Engineer: The target is an antibiotic biosynthesis monooxygenase from an Acidobacteriota bacterium, and the sequence may be one domain of a longer protein. The binder is a nanobody.
Target sequence: MKDEPNIARLWTGQTTHQEAEAYYRHVREKVIPKLKEIEGHKAAYVLCRPIGERIEFLVMTVWDSMTSIRKFAGAEAERAVVAPEAKAVLFSFDEFVRHYEILS
Starting nanobody: QVQLQESGGGLVQPGGSLRLSCAASGSITILSLRGWYRQPPGKQREWVATIFGDGETYYADSVKGRFAISRDNAKNTVYLQMNDLKPEDTAVYYCNALGVLFSSWGQGTQVTVSS

This is the structural model for those sequences.
Amino acid sequence: MKDEPNIARLWTGQTTHQEAEAYYRHVREKVIPKLKEIEGHKAAYVLCRPIGERIEFLVMTVWDSMTSIRKFAGAEAERAVVAPEAKAVLFSFDEFVRHYEILS
Amino acid sequence: QVQLQESGGGLVQPGGSLRLSCAASGSITILSLRGWYRQPPGKQREWVATIFGDGETYYADSVKGRFAISRDNAKNTVYLQMNDLKPEDTAVYYCNALGVLFSSWGQGTQVTVSS
């Protein structure tokens, strides 16, 4: 068994209904494939829910360590990695993410 | 993979009504968001209406009060009831859902509102 737990990295952002498709397409076509190339990346989940006239996306990525996360996010791992294409379609978003140890 | 098929379009006079259907096949359990979009002549595709898994509905301002989105889970079908149609509603109408490959927008169904 692994001696240390995997790490979940959680980020949220919101779009309008108009921009939700473009945002999700960006994540599916650009973000997720890039993550799969990083050693230590284990999984990605894209969750959504309505918030009034907007849609909130929660992107949860799973990694084997903070070291692996830093390969993606750099030394300031708590800062969100948000591409210009995503910023163009987001209504609002987290500038900082949260990391959690996965216990079960 | 989920496949979506639009139908129900046609030619109608201003003030008329149409009901569009979007039938889904494949793994419906990966769909949590279904929507209608339209592309007017010479313009970009624009959002029309969304229905969530719990039945909540949302509409673009231009169609509120005239259009109603609904679904029949037993048939894996989403509907768009369009009432009081206006010439500016003329467009190819598409359905879509998050989680489906968007490079495969369907052919859509043409709605033409002409006096």
């Amino acid at each position: 068994m692994k001696d240390e737990p995997n790490i979940a990295r959680l980020w949220t952002g919101q779009t309008t209904h108009q921009e939700a498709e473009a945002y999700y397409r960006h994540v599916r076509e650009k973000v997720i494939p890039k993550l799969k190339e990083i050693e230590g990346h284990k999984a990605a989940y894209v969750l959504c829910r309505p918030i009034g006239e907007r849609i909130e996306f929660l992107v949860m990525t799973v990694w084997d360590s903070m070291t692996s996360i830093r390969k993606f996010a750099g030394a300031e791992a708590e800062r969100a990695v948000v591409a210009p294409e995503a910023k163009a379609v987001l209504f609002s978003f987290d500038e900082f993410v949260r990391h959690y140890e996965i216990l079960s | 993979q989920v496949q979506l098929q639009e139908s129900g379009g046609g030619l109608v006079q201003p003030g008329g009504s149409l009901r569009l259907s979007c039938a889904a096949s494949g793994s419906i359990t990966i769909l949590s968001l279904r929507g209608w979009y339209r592309q007017p002549p010479g313009k970009q595709r624009e959002w029309v209406a969304t229905i969530f898994g719990d039945g909540e509905t949302y509409y673009a301002d231009s169609v509120k009060g005239r259009f109603a989105i609904s679904r029949d889970n037993a048939k894996n079908t989403v509907y768009l009831q369009m009432n009081d149609l206006k010439p500016e509603d003329t467009a190819v109408y598409y359905c879509n859902a998050l989680g489906v490959l968007f490079s495969s927008w369907g052919q859509g169904t043409q709605v033409t509102v002409s006096s």
Where does the nanobody sit?

Analyst: On a patch built from target helix residues His17, Gln18, Glu21, Tyr24 and Arg28, next to strand residues Arg49, Pro50 and Ile55. In the modelled complex, the binder's CDR2 covers His17 and the strands, while its CDR3 lies along the helix. Nothing here is measured: the structures are computed, and each effect is read by comparing how a structure prediction model scores the interfaces.

Engineer: Start with the mutation F52R in CDR2. The binder's Phe52 lies against the target's Arg49, Pro50 and Ile55. What does arginine do?

Analyst: The mutant underperforms the parent in silico by a wide margin, so the parent stays. The model finds no reliable placement for Arg52. A likely reason is charge: the mutation swaps a greasy ring for a positive group beside the target's own Arg49.

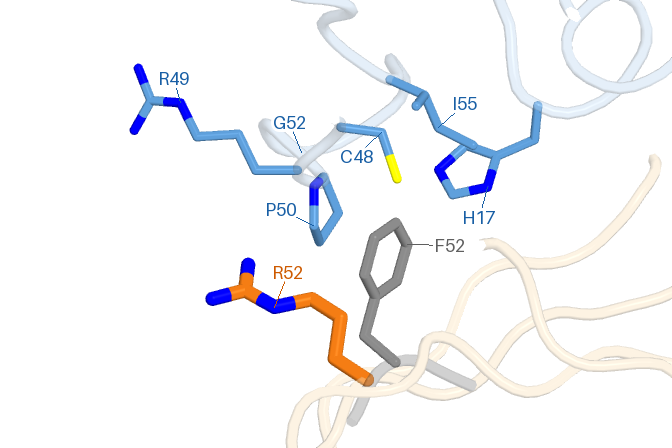
F52R, with the old side chain in gray, the new one in orange and target residues His17, Cys48, Arg49, Pro50, Gly52 and Ile55 in blue. Here and below, any dashes link polar atoms that lie close in one sampled model; a bond that most other predictions lack is treated as absent in the text.

Engineer: Next is a double mutant, Y58F in CDR2 with V100R in CDR3. Tyr58 touches the target's His17, Pro50 and Gly52; Val100 has no steady contact.

Analyst: Predicted affinity is higher, plainly so, and this mutant becomes the parent. Phe58 keeps His17 and Pro50 but gives up Gly52. Arg100 only grazes the target's Arg28, while the backbone of the binder's Gly99 gains a hydrogen bond to Tyr24. Phenylalanine keeps the aromatic ring without the polar hydroxyl, which may suit this spot, but the two mutations came together and the gain can't be assigned to either.

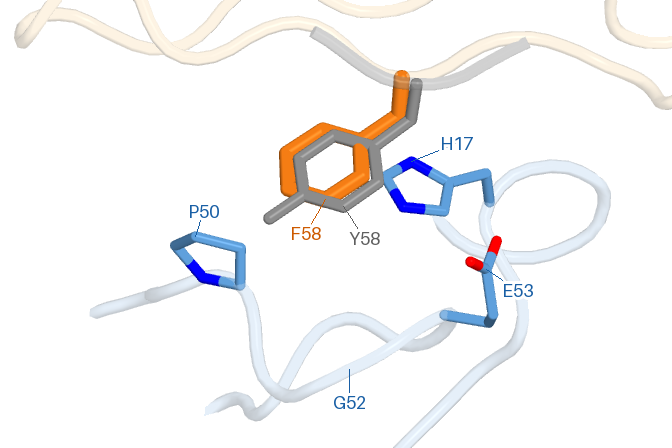
Y58F, shown with target residues His17, Pro50, Gly52 and Glu53.

Engineer: What about another pair, F58Q and G99W? Phe58 sits on His17 and Pro50, and Gly99 in CDR3 offers that backbone hydrogen bond to Tyr24.

Analyst: Together they are predicted to destabilize the complex severely, and the parent is kept. Neither new side chain can be placed with confidence. Glutamine removes an aromatic surface and tryptophan adds great bulk where there was no side chain; either could be to blame, and this mutant can't say which.

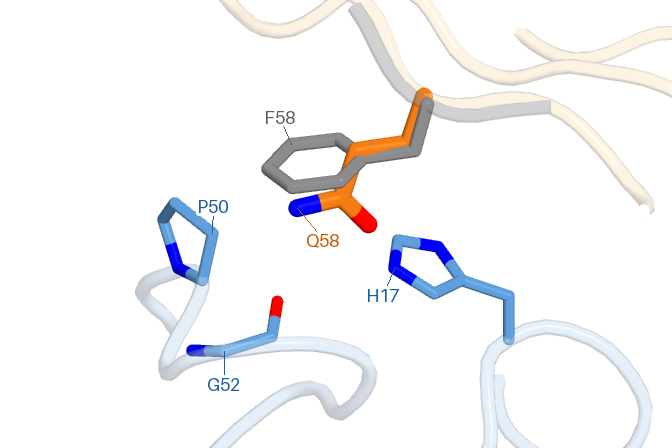
F58Q laid onto the earlier design's pose, with target residues His17, Pro50 and Gly52.

Engineer: Now N96I, in CDR3. Asn96 hydrogen-bonds to the target's Glu21, and isoleucine can't do that with its side chain.

Analyst: Even so, the mutant outperforms the parent in silico by a clear step and takes its place. Ile96 makes only light contact with Glu21. Elsewhere, the binder's Trp105 now hydrogen-bonds to Glu21, and Tyr37 reaches Gln18 and hydrogen-bonds to the backbone of His17. These framework contacts may more than replace the lost bond.

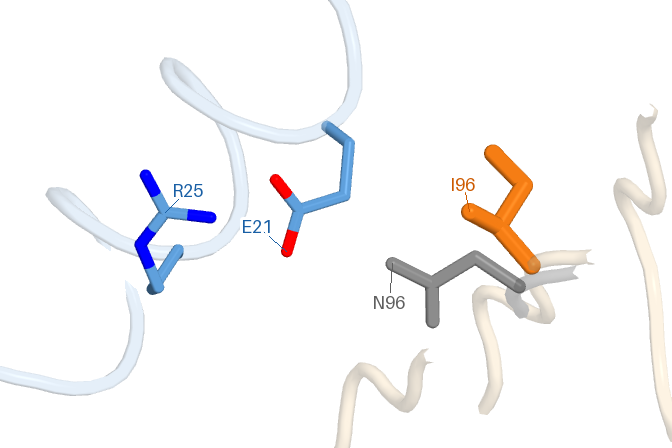
N96I, shown with target residues Glu21 and Arg25.

Engineer: S32I, in CDR1? Ser32 has just a slight contact with the target's Cys48.

Analyst: This mutant falls far below the parent in predicted affinity, and the parent remains. No dependable position emerges for Ile32. Isoleucine is larger and greasier than serine, but so slight an original contact doesn't explain so large a loss.

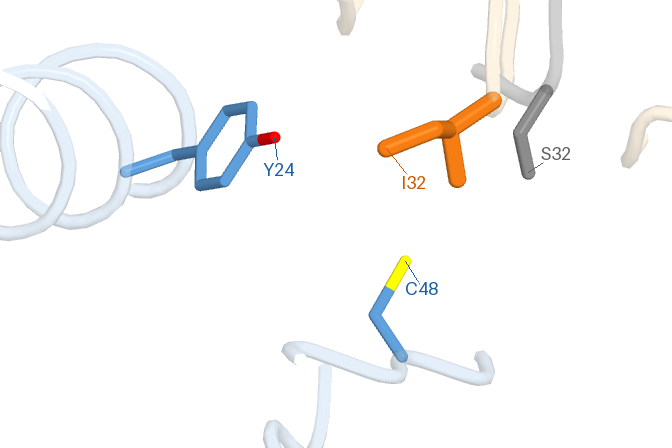
S32I, shown with target residues Tyr24 and Cys48.

Engineer: Then F52Y in CDR2 together with I96V in CDR3. Phe52 covers Arg49, Pro50 and Ile55; Ile96 lightly meets Glu21.

Analyst: The pair is predicted to destabilize the complex strongly, so it isn't carried forward. The model can't settle either residue against the target. Tyrosine adds a polar hydroxyl and valine trims a little bulk, but the pair alone doesn't show which change matters.

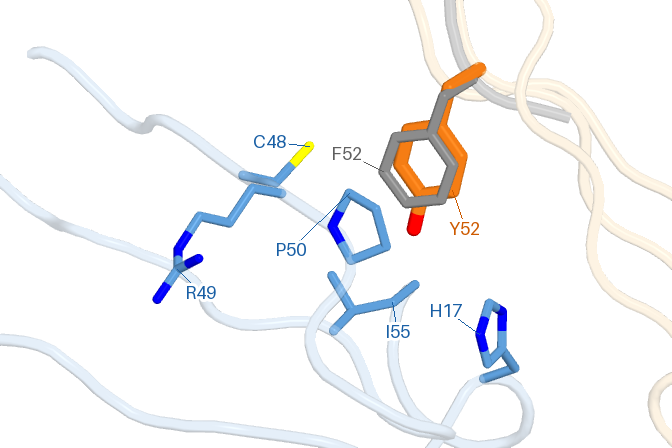
F52Y laid onto the earlier design's pose, with target residues His17, Cys48, Arg49, Pro50 and Ile55.

Engineer: Take I96V alone, then, from the same light contact with Glu21.

Analyst: Predicted affinity is essentially unchanged, and the parent stays. Val96 rests a little more firmly on Glu21. Both side chains are small and greasy, which probably makes them interchangeable here. It also suggests that I96V wasn't the main problem in the previous pair.

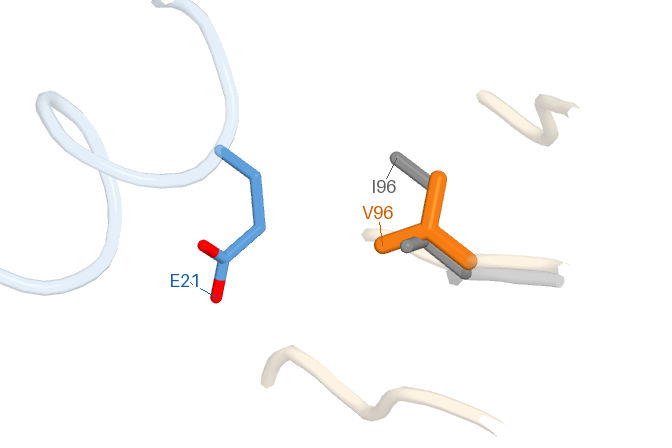
I96V, shown with target residue Glu21.

Engineer: F52R again, now with L101D in CDR3. Phe52 still covers Arg49, Pro50 and Ile55, and Leu101 brushes the target's Tyr24 and Arg28.

Analyst: The double mutant underperforms heavily in silico, leaving the parent in place. Arg52 keeps Pro50 but loses Arg49 and Ile55, and the binder's Trp47 lets go of Gln18. Asp101 does gain a backbone hydrogen bond to Arg28, and Ser103 now touches Glu21. The lost greasy contact at position 52 fits the result, as it did for F52R alone, but the effect of L101D stays hidden.

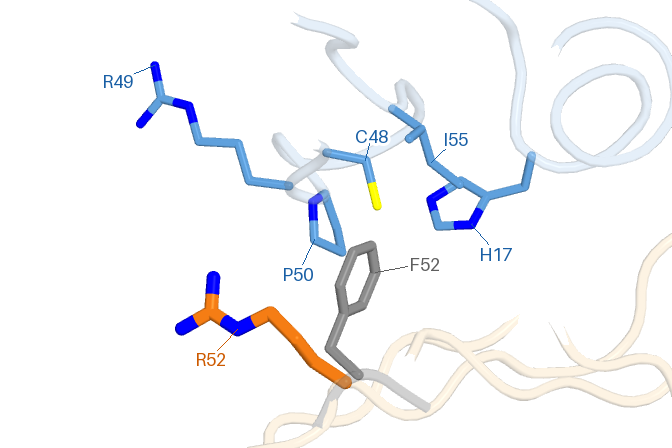
F52R from the double mutant, with target residues His17, Cys48, Arg49, Pro50 and Ile55.

Engineer: T50I, also in CDR2? Thr50 both hydrogen-bonds to and lies against the target's His17.

Analyst: Predicted affinity is far lower, and the parent holds. Ile50 gets no trustworthy placement. Isoleucine is similar in shape but has no hydroxyl, so losing the hydrogen bond to His17 is a reasonable suspect.

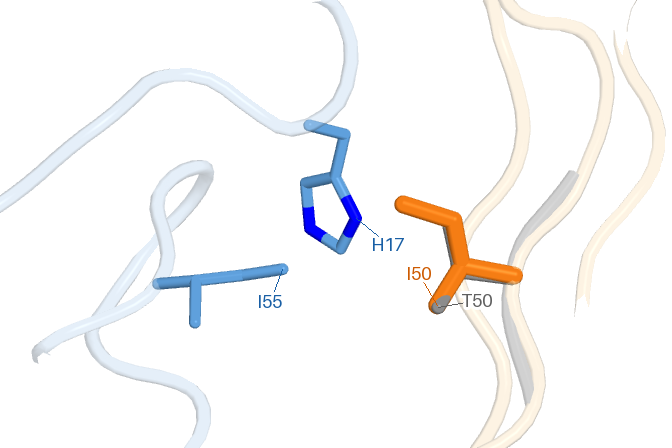
T50I laid onto the earlier design's pose, with target residues His17 and Ile55.

Engineer: L98I, in CDR3, looks conservative. Leu98 rests on Glu21 and Tyr24 of the target helix.

Analyst: Yet the model predicts a large loss, and the parent is retained. Ile98 has no confident position. The two side chains match in size and greasiness and differ only in branching, so the contacts give no clear explanation.

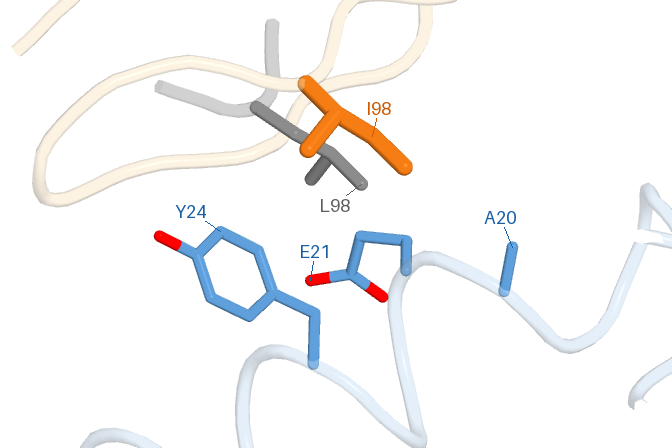
L98I, shown with target residues Ala20, Glu21 and Tyr24.

Engineer: L101E, then. Leu101 only brushes Tyr24 and Arg28.

Analyst: This mutation is predicted to stabilize the complex, by a clear margin, and the mutant becomes the new parent. Glu101 itself has just a light contact with Arg28, though its negative charge probably suits that positive neighbor. Around it, the binder's Tyr37 gains a hydrogen bond to the backbone of Gln18, the backbone of Arg100 gains one to Arg28, and Phe102 now covers Arg25.

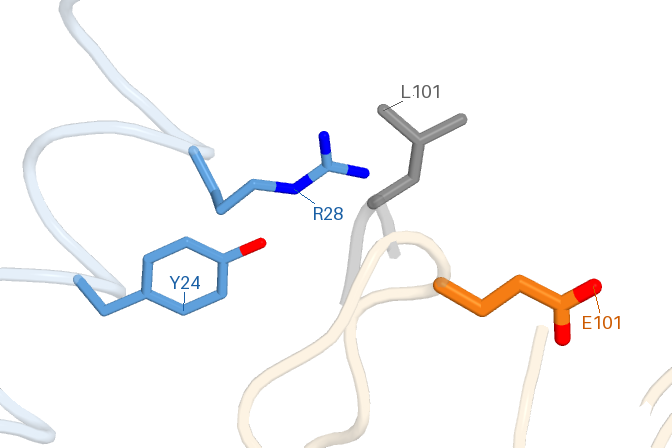
L101E, shown with target residues Tyr24 and Arg28.

Engineer: Back to position 98 with L98W. Leu98 still rests on Glu21 and Tyr24. Does a larger side chain help?

Analyst: The mutant underperforms the parent in silico, clearly though not drastically, and is dropped. Trp98 keeps both contacts and adds Ala20 and Phe57. In exchange, the complex loses Tyr37's hydrogen bond to Gln18, Arg100's to Arg28, and Phe102's contact with Arg25. The extra bulk may cost more around it than it earns.

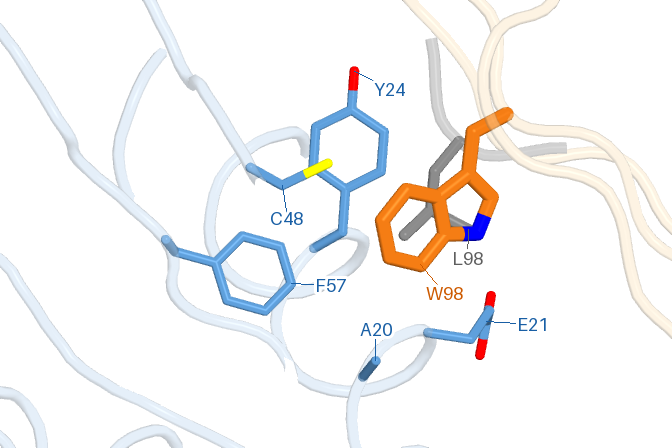
L98W, shown with target residues Ala20, Glu21, Tyr24, Cys48 and Phe57.

Engineer: R100K, in CDR3? Arg100 uses its backbone to hydrogen-bond to the target's Arg28.

Analyst: There is no real change in predicted affinity, and the parent stays. Lys100 keeps the same backbone bond, although Phe102 loses its contact with Arg28. Lysine also keeps the positive charge, so a near tie is plausible.

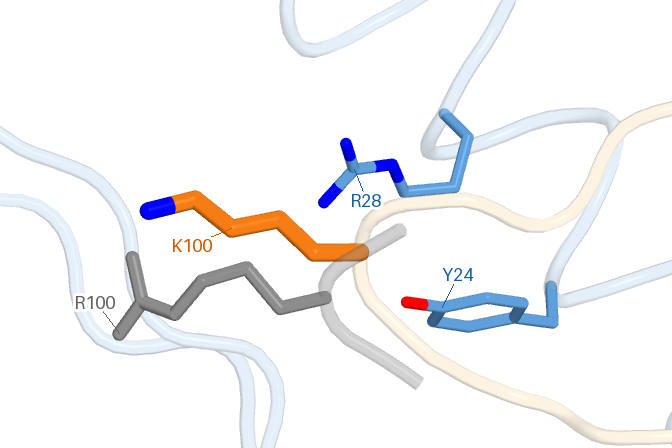
R100K, shown with target residues Tyr24 and Arg28.

Engineer: Now F52Y by itself. In this parent, Phe52 covers Cys48, Arg49, Pro50 and Ile55.

Analyst: Alone, it is still predicted to destabilize the complex greatly, so the parent is unchanged. Tyr52 keeps every contact except Cys48, but Thr50 loses its hold on His17 and Phe102 loses Arg28. The added hydroxyl may be poorly tolerated in this greasy spot.

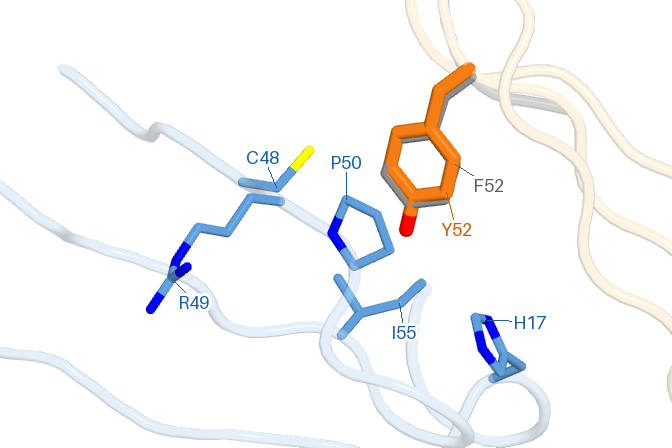
F52Y alone, with target residues His17, Cys48, Arg49, Pro50 and Ile55.

Engineer: F58V keeps position 58 greasy but removes the ring. Phe58 touches His17 and Pro50.

Analyst: Predicted affinity drops sharply, and the parent is kept. Val58 still meets His17 but not Pro50. The binder's Phe52 reaches His17 and Glu56 reaches Pro50, but Asp61 ends up near the target's Glu53, a like charge. Tyr37's hydrogen bond to Gln18 and Phe102's contacts with Arg25 and Arg28 disappear. Valine is probably too small to replace the ring.

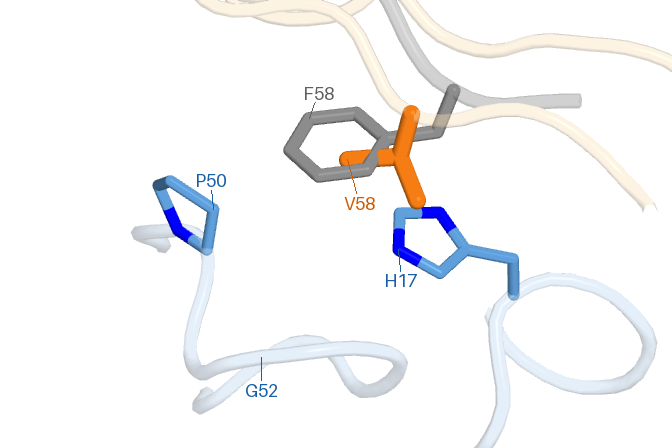
F58V, shown with target residues His17, Pro50 and Gly52.

Engineer: And L33Q, in CDR1? Leu33 lightly touches Cys48 and Ile55.

Analyst: It underperforms by a large margin in silico, and the parent stands. Gln33 can't be placed with confidence. A polar side chain is likely a poor match for greasy Ile55.

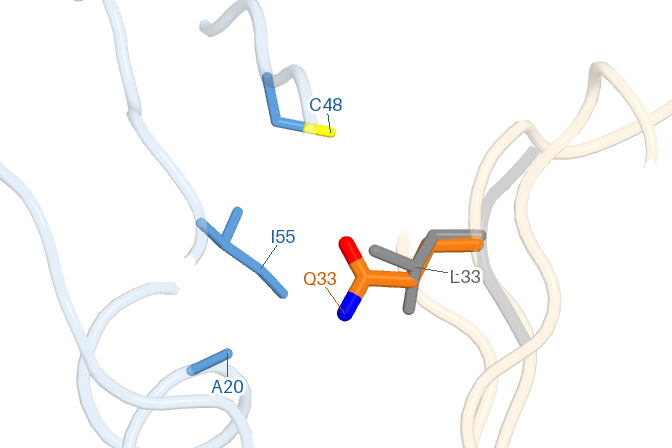
L33Q laid onto the earlier design's pose, with target residues Ala20, Cys48 and Ile55.

Engineer: Which design is the overall best?

Analyst: The parent carrying Y58F, V100R, N96I and L101E. Its predicted affinity is far higher than the starting nanobody's, and its modelled interface is confident. Whether it really binds is unknown.
Final sequence: QVQLQESGGGLVQPGGSLRLSCAASGSITILSLRGWYRQPPGKQREWVATIFGDGETFYADSVKGRFAISRDNAKNTVYLQMNDLKPEDTAVYYCIALGREFSSWGQGTQVTVSS

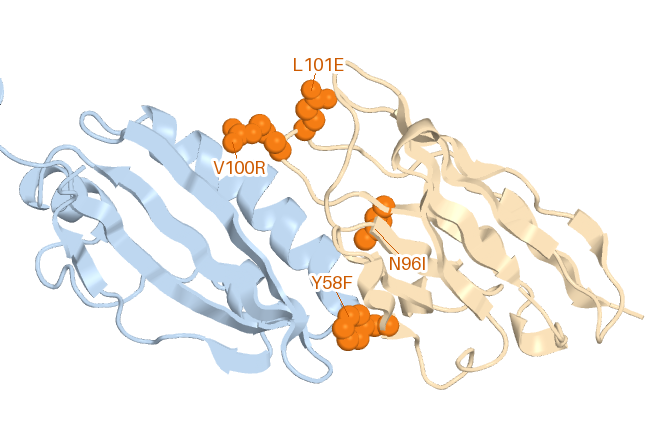
The whole final complex, target in pale blue and binder in pale orange, with side chains that differ from the start as orange spheres.

Engineer: So what does this target want from a binder?

Analyst: The predictions favor a greasy, aromatic CDR2 against the strands. Position 52 wants phenylalanine: arginine fails both times it appears, and tyrosine fails even alone. Position 58 also favors phenylalanine. Valine is much worse there, while glutamine was only tried beside G99W, and the gain over tyrosine came with V100R. Between them, Thr50 should keep its hydrogen bond to His17.

Along the helix, leucine is the best of the three residues tried at 98; isoleucine and tryptophan both lose. Position 96 accepts isoleucine or valine equally, and isoleucine beats asparagine. At 101, near Arg28, glutamate beats leucine; aspartate was never tested alone. Position 100 takes arginine or lysine, since its backbone makes the bond. Gly99 also bonds through its backbone, so bulk there is a risk, though not one tested separately.

In CDR1, keep Ser32 and Leu33, as the one replacement tried at each is predicted to be very costly. Framework residues Tyr37, Trp47 and Trp105 also hold His17, Gln18 and Glu21 in the final model, so they are worth preserving, although none was mutated. Above all, avoid putting charge or added polarity where Phe52 meets the strands.